# Reading a minibinder interface on human Protocadherin Fat 4

The binder covered a patch of strands and adjoining loops on a cadherin domain of human Protocadherin Fat 4, a surface that mixes nonpolar side chains with hydroxyl groups and charges.

Target sequence: AEPRQVFQVLEEQPPGTLVGTIQTRPGFTYRLSESHALFAINSSTGALYTTSTIDRESLPSDVINLVVLSSAPTYPTEVRVLVRDLNDNAPVF

Starting minibinder, 92 residues: SKEEKKLVEILSEGEIDVKIDKKNKTVTLKAKDGKSITLPESNVYVDKEENAIAIVAGGNNWVFKLSDKKEDKDYIIWKAKQIHKTPFPSSN

Structure prediction before any mutation:
């Protein structure tokens, strides 16, 4: 896995929204270094997804830093999630 | 930095004692020669499934296998033996 990966996710999306998938290797499992209120990771696929709706205005920063641990051997991958404002991605008519 | 150089020296010993201070949220690493360093708990990645820890320092990811766990309400203490050292490119 790469030492840092960067993903984007829109705010206010339903729980279970795919944020991104880390690079994986056969036979490895994945987990967050510590549980997080907004995100979880699928241990076999490396898919990072939301577990609640994100209110961007309630966050101290529009950047959320996470660490994913892969095993074995144990290896930390930094993951940076950029939370985008709905207006940045809303259709413009 | 001098602190990262000391950390690398300790990790390079290959066998260290690891002490987690639960109250202060720190980890103290001690080499057999008596050198020690105390790090924030967030700098040491505990892998319960592999019974190992990972520490990033000096451009490498250092992995130690844990044994001889001792634990009470204040501390967790392990013996740790280096099993891997792999390059860890800087990301910031």
């Amino acid at each position: 896995a790469e030492p840092r990966q960067v993903f984007q996710v829109l705010e206010e999306q339903p729980p279970g929204t795919l944020v991104g998938t880390i690079q994986t290797r056969p036979g490895f499992t994945y987990r967050l270094s510590e549980s997080h209120a907004l995100f979880a990771i699928n241990s076999s696929t490396g898919a990072l997804y939301t577990t609640s709706t994100i209110d961007r205005e309630s966050l101290p920063s529009d950047v959320i830093n996470l660490v994913v641990l892969s095993s074995a051997p144990t290896y930390p991958t930094e993951v940076r999630v950029l939370v985008r404002d709905l207006n940045d991605n809303a259709p413009v008519f | 930095s001098k602190e990262e150089k000391k950390l690398v020296e300790i990790l390079s010993e290959g066998e260290i004692d690891v002490k987690i201070d639960k109250k202060n949220k720190t980890v103290t690493l001690k080499a057999k020669d008596g050198k020690s360093i105390t790090l924030p708990e967030s700098n040491v990645y505990v892998d319960k499934e592999e019974n190992a820890i990972a520490i990033v320092a000096g451009g490498n990811n250092w992995v130690f296998k844990l044994s001889d766990k001792k634990e009470d309400k204040d501390y967790i203490i392990w013996k740790a033996k280096q099993i891997h050292k792999t390059p860890f490119p800087s990301s910031n």

The target's strands presented Val67, Leu69, Tyr75 and Pro76, along with the charged Arg31, while Ser71 through Thr74 formed a loop within the patch. All structures here were computed, and every verdict on binding is a prediction from a modelled interface, not a measurement. Each mutant was made from the running best, initially the starting design, and compared with it.

## 1. Asp47Glu

Asp47Glu scored far below the start. On binder strand 4, Asp47 had formed a salt bridge with target Arg31 and hydrogen bonds to Ser71 and Thr74. The mutant could not be placed reliably. Glutamate keeps the charge, so its extra length probably spoiled the fit.

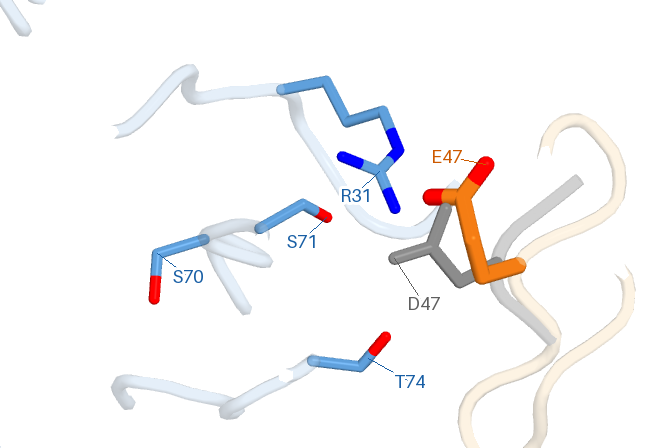
Asp47Glu overlaid on the earlier pose, with the old side chain gray, the new one orange, and target Arg31, Ser71 and Thr74 blue. Here and below, any dashes link polar atoms that lie close in one sampled model; the text follows the consensus of the predictions, so the two can differ.

## 2. Asp47His

Asp47His was computed to be highly unfavorable, and no dependable pose emerged. Histidine can form hydrogen bonds, but it is bulkier and offers target Arg31 no negative charge. The site appeared to need both the charge and the short reach of aspartate.

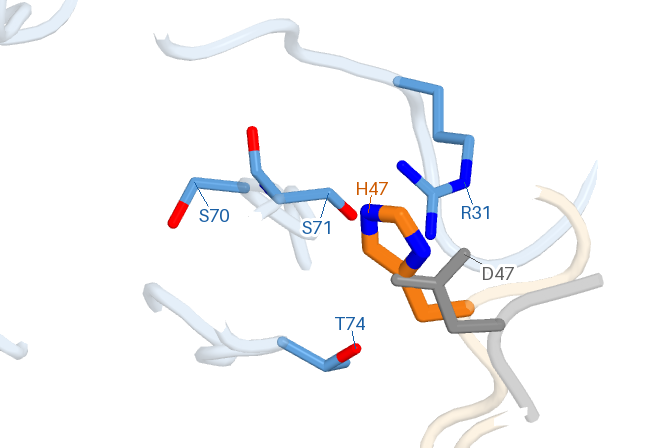
Asp47His laid onto the earlier pose beside target Arg31, Ser71 and Thr74.

## 3. Asn61Ile + Pro89Trp

The predicted effect of Asn61Ile + Pro89Trp was strongly negative. Binder Asn61, on strand 6, had hydrogen-bonded to the backbone of target Thr74 and rested against Tyr75, while the binder's loop residue Pro89 had only grazed target Pro3 and Tyr75. The mutant's placement was uncertain, and neither mutation could be blamed alone.

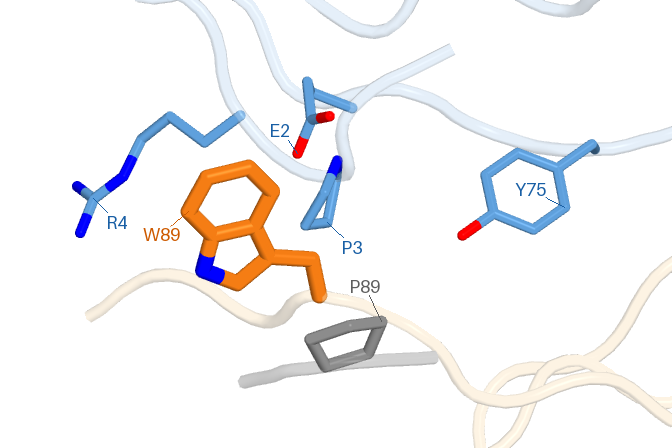
Pro89Trp superimposed on the earlier pose near target Pro3, Arg4 and Tyr75.

## 4. Asn61Leu

Asn61Leu scored about level with the start and was not kept. Leucine gave up the hydrogen bond to target Thr74 and lay against Tyr75 and Pro76. Binder Ala54 and Val63 lost contact with Thr74, but binder Tyr45 gained a hydrogen bond to target Glu78. The gains and losses plausibly cancelled.

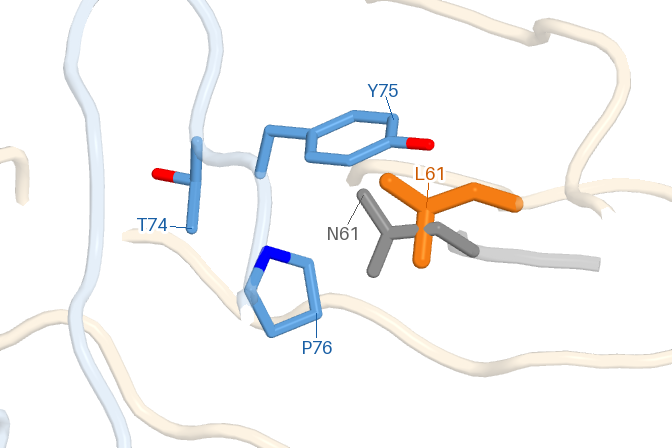
Asn61Leu beside target Thr74, Tyr75 and Pro76.

## 5. Tyr45Ile

Tyr45Ile was inferior by the score. From binder strand 4, tyrosine had covered target Val67, Leu69 and Pro76, whereas the shorter isoleucine missed Val67. Binder Asp47 and Glu50 also lost their contacts with target Ser71, as did binder Ala54 with Thr74. A new hydrogen bond from the binder's Pro87 backbone to target Tyr75 apparently did not compensate.

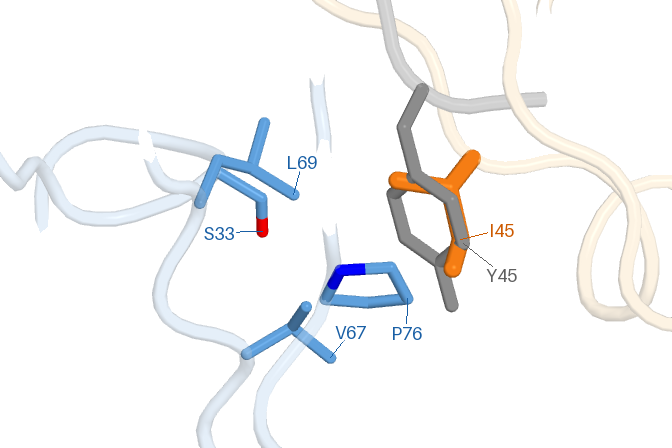
Tyr45Ile with target Val67, Leu69 and Pro76.

## 6. Ala54Gln

With Ala54Gln, the modelled interface deteriorated sharply. The alanine methyl on binder strand 5 had sat against target Thr74, and glutamine yielded no trustworthy pose. There was probably too little room for a longer, polar side chain.

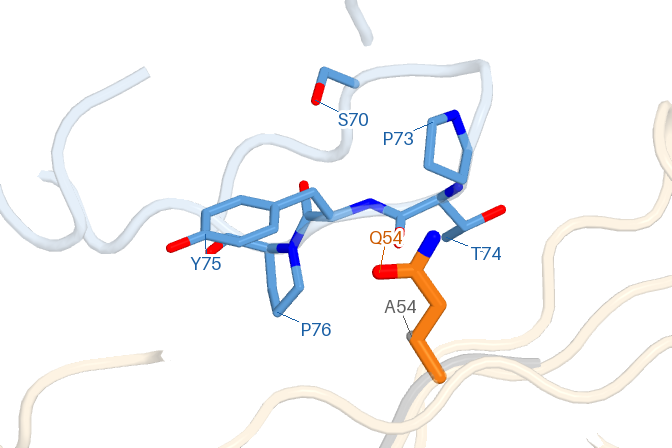
Ala54Gln overlaid on the earlier pose among target Pro73, Thr74, Tyr75 and Pro76.

## 7. Ala54Tyr + Asn92Asp

Ala54Tyr + Asn92Asp scored far below the start and could not be positioned with confidence. The binder's loop residue Asn92 had made no persistent target contact. Crowding of target Thr74 by the new ring was therefore the likelier cause, consistent with Ala54Gln, though it was not isolated.

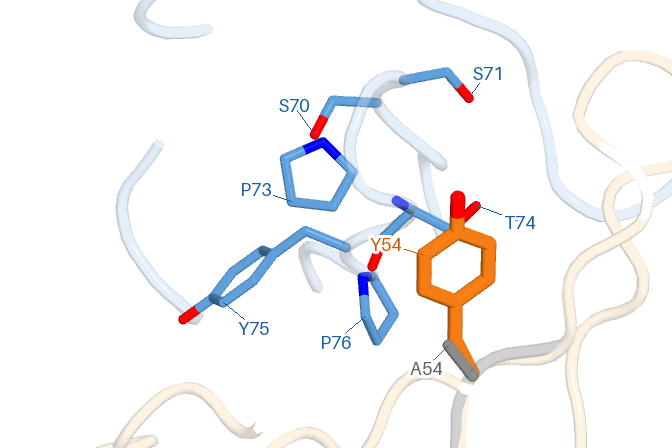
Ala54Tyr laid onto the earlier pose near target Ser71, Pro73, Thr74 and Tyr75.

## 8. Thr86Glu

Thr86Glu was far superior by the score and became the running best. Threonine on binder strand 8 had merely brushed target Tyr75. Glutamate settled against that ring and formed a salt bridge with target Arg25, suggesting that its length and charge both suited the site. The backbone of binder Pro89 also gained a hydrogen bond to target Arg4.

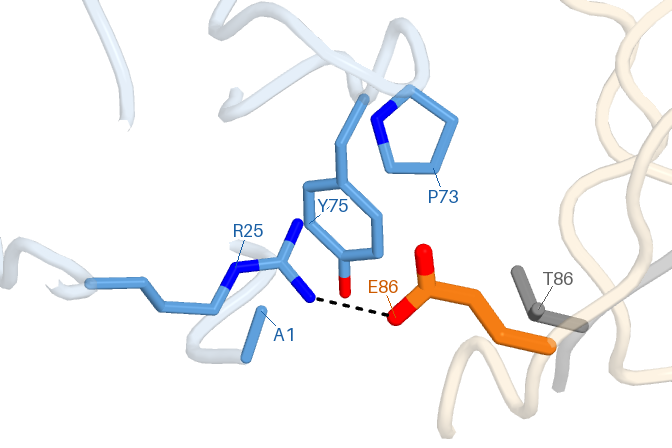
Thr86Glu with target Arg25, Pro73 and Tyr75.

## 9. His84Asn + Phe88Tyr

The modelled interface improved with His84Asn + Phe88Tyr, and both joined Thr86Glu in the running best. On binder strand 8, asparagine touched target Pro73 as histidine had. In the binder's loop, Tyr88 kept phenylalanine's contacts with target Pro3, Tyr75 and Pro76 and added hydrogen bonds to the backbones of Pro3 and Pro76, although binder Pro89 lost its packing against Pro3. The added hydrogen bonds offered a plausible explanation, but neither mutation was tested alone.

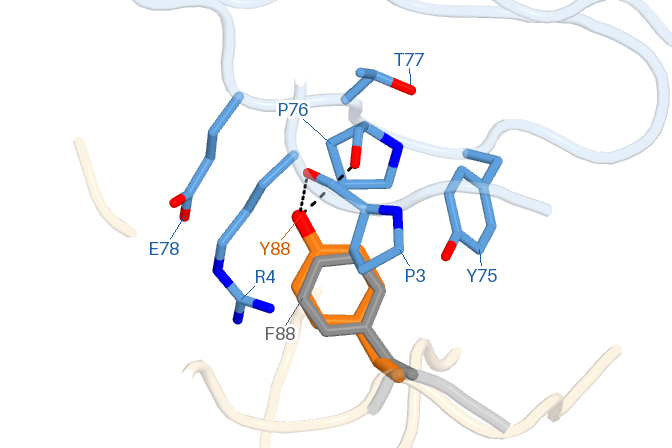
Phe88Tyr beside target Pro3, Tyr75 and Pro76.

## 10. Tyr45Ala + Glu49Val

Tyr45Ala + Glu49Val was computed to be unfavorable against the new running best. Alanine lost target Val67 and scarcely reached Leu69 and Pro76, while the binder's loop position 49 leaned on target Arg31 as either residue. Other contacts came and went, including loss of the hydrogen bond to target Arg4. Uncovering the nonpolar patch probably mattered, as with Tyr45Ile, though Glu49Val may have contributed.

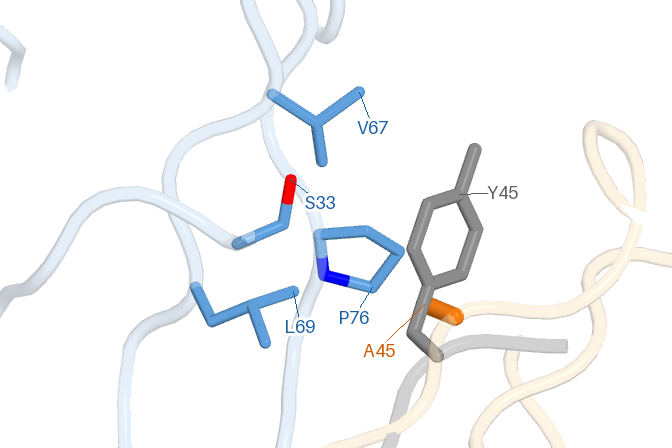
Tyr45Ala with target Val67, Leu69 and Pro76.

## 11. Val56Met + Glu86Val

Val56Met + Glu86Val had a large negative predicted effect. Binder Val86 still met target Tyr75 but could not form the salt bridge with Arg25. On binder strand 5, Met56 lost valine's faint contact with target Pro76. Binder Tyr88 also parted from target Pro3, and binder Tyr45 from Leu69. The missing charge was a reasonable suspect, although the pairing left this unproven.

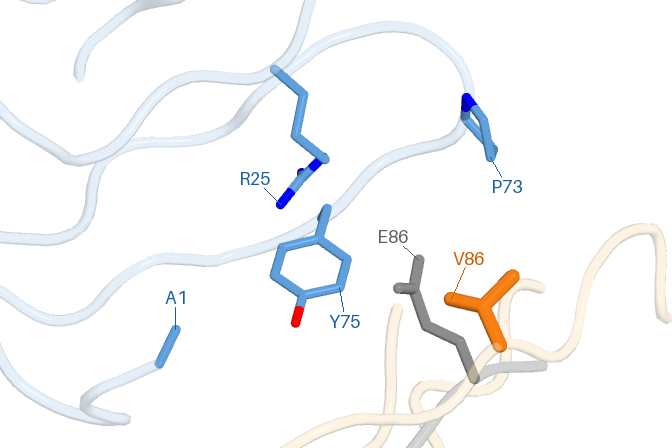
Glu86Val near target Arg25, Pro73 and Tyr75.

## 12. Val46Glu

Val46Glu scored far below the running best. Both side chains, on binder strand 4, only skimmed target Leu69, so direct contacts did not explain the result. The binder shifted, however, and its Tyr88 and Pro89 lost their hydrogen bonds to target Pro3 and Arg4, respectively. Glutamate may have disturbed a strand better suited to valine.

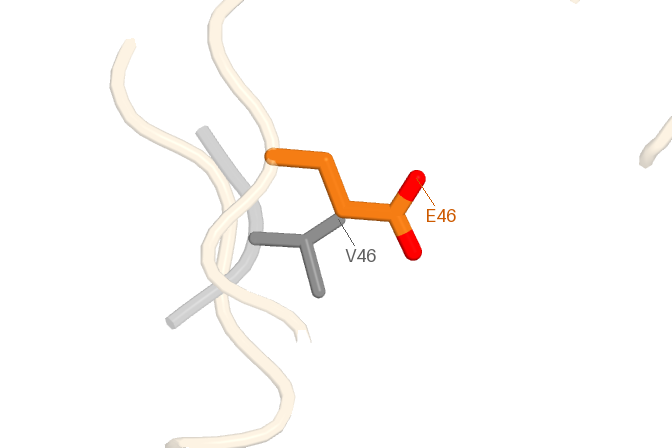
Val46Glu, with no target residue near enough to be drawn.

## 13. Tyr88Glu

Tyr88Glu was greatly inferior by the score and left the pose unresolved. The binder's ring had lain against target Pro3, Tyr75 and Pro76. A carboxylate probably suited those rings poorly, and it cannot donate a hydrogen bond to a backbone carbonyl as tyrosine's hydroxyl can.

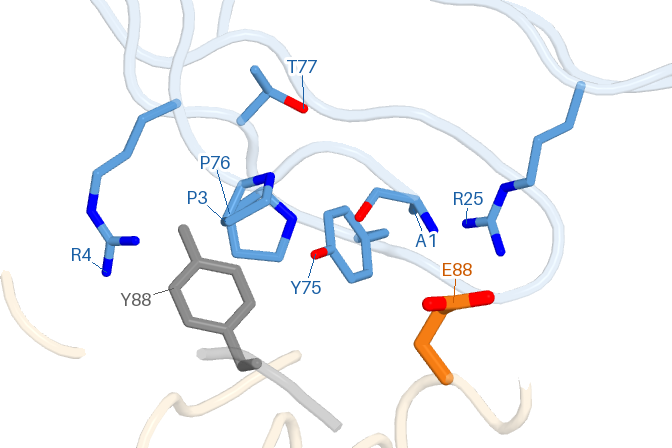
Tyr88Glu superimposed on the earlier pose beside target Pro3, Tyr75 and Pro76.

## 14. Asp47Glu + Tyr88Met

Asp47Glu + Tyr88Met was computed to be very unfavorable, with no reliable placement. It lengthened the acid facing target Arg31 and removed the ring facing target Pro3 and Pro76. Because Asp47Glu alone had been so damaging earlier, this mutant said little about methionine.

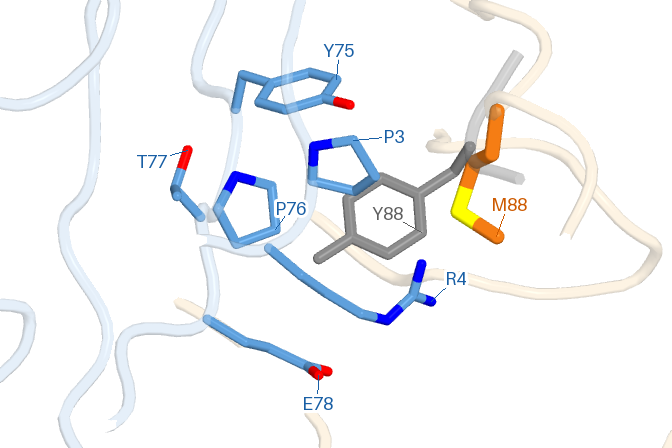
Tyr88Met overlaid on the earlier pose near target Pro3, Tyr75 and Pro76.

## 15. Tyr88Val

The modelled interface deteriorated severely with Tyr88Val. Valine hardly reached target Pro3 and Tyr75, and tyrosine's hydrogen bonds were gone. Among other changes, binder Tyr45 traded contact with target Leu69 for a hydrogen bond to Glu78, and binder Pro89 released target Arg4. Nonpolar character without the ring's reach seemed insufficient.

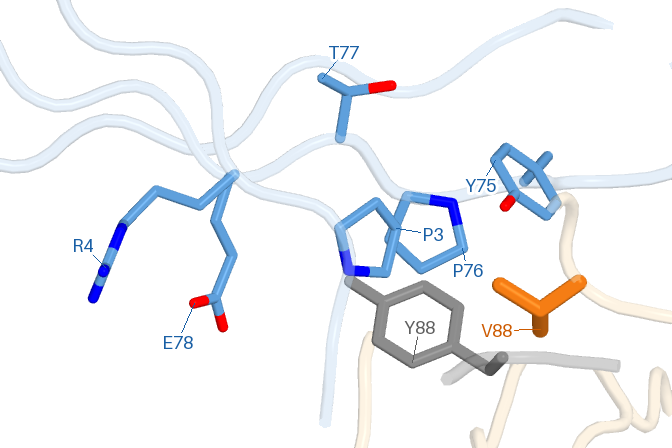
Tyr88Val with target Pro3, Tyr75 and Pro76.

## 16. Asn61Val + Ile77Tyr

The predicted effect of Asn61Val + Ile77Tyr was roughly neutral, and the running best stood. Like leucine before it, binder Val61 exchanged the hydrogen bond to target Thr74 for contact with Pro76, while keeping Tyr75. Again, binder Tyr45 bonded to target Glu78 and binder Ala54 left Thr74. Position 77, on binder strand 8, had no lasting target contact before or after.

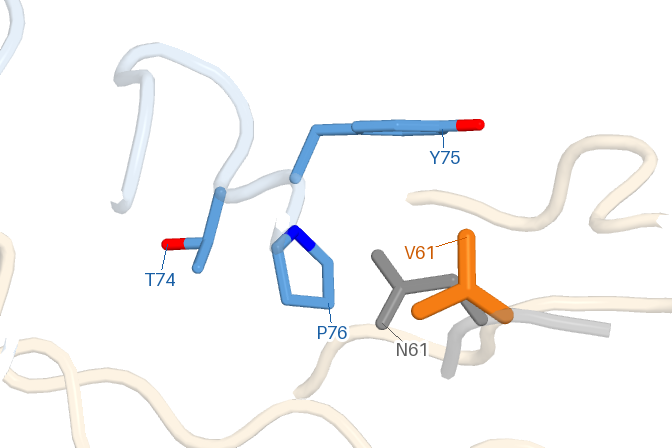
Asn61Val beside target Thr74, Tyr75 and Pro76.

## The overall best and what the target wants

The best design carried His84Asn + Thr86Glu + Phe88Tyr. It scored far above the start, and its interface was predicted with confidence.

Final sequence: SKEEKKLVEILSEGEIDVKIDKKNKTVTLKAKDGKSITLPESNVYVDKEENAIAIVAGGNNWVFKLSDKKEDKDYIIWKAKQINKEPYPSSN

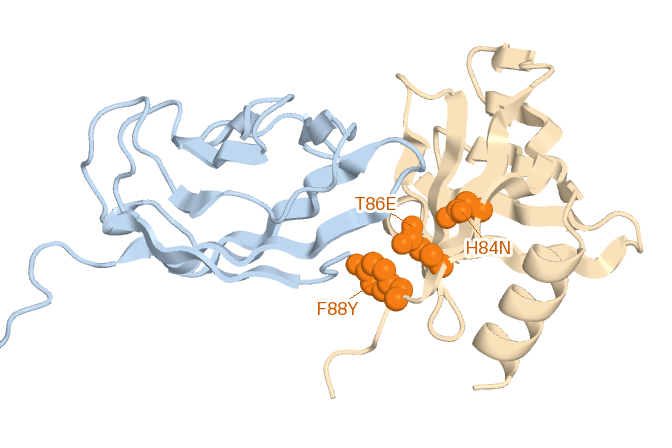
The final complex, with the target pale blue, the binder pale orange and the side chains that differ from the start as orange spheres.

The predictions favored acids of different lengths on the binder: a short Asp47 for target Arg31, Ser71 and Thr74, and a longer Glu86 for target Arg25 and Tyr75. They also favored broad aromatic rings, with binder Tyr45 over target Val67, Leu69 and Pro76, and binder Tyr88 combining ring contacts with hydrogen bonds to the target backbone at Pro3 and Pro76. Binder position 54, against target Thr74, did best as the small alanine.

Binder position 61 was more permissive, tolerating leucine and, in a paired mutant, valine. The separate effects of isoleucine there and of Asn84 remained unknown. The predictions argued against replacing Asp47, enlarging Ala54, shrinking either tyrosine, putting an acid at 46 or 88 and, less certainly, removing the charge at 86.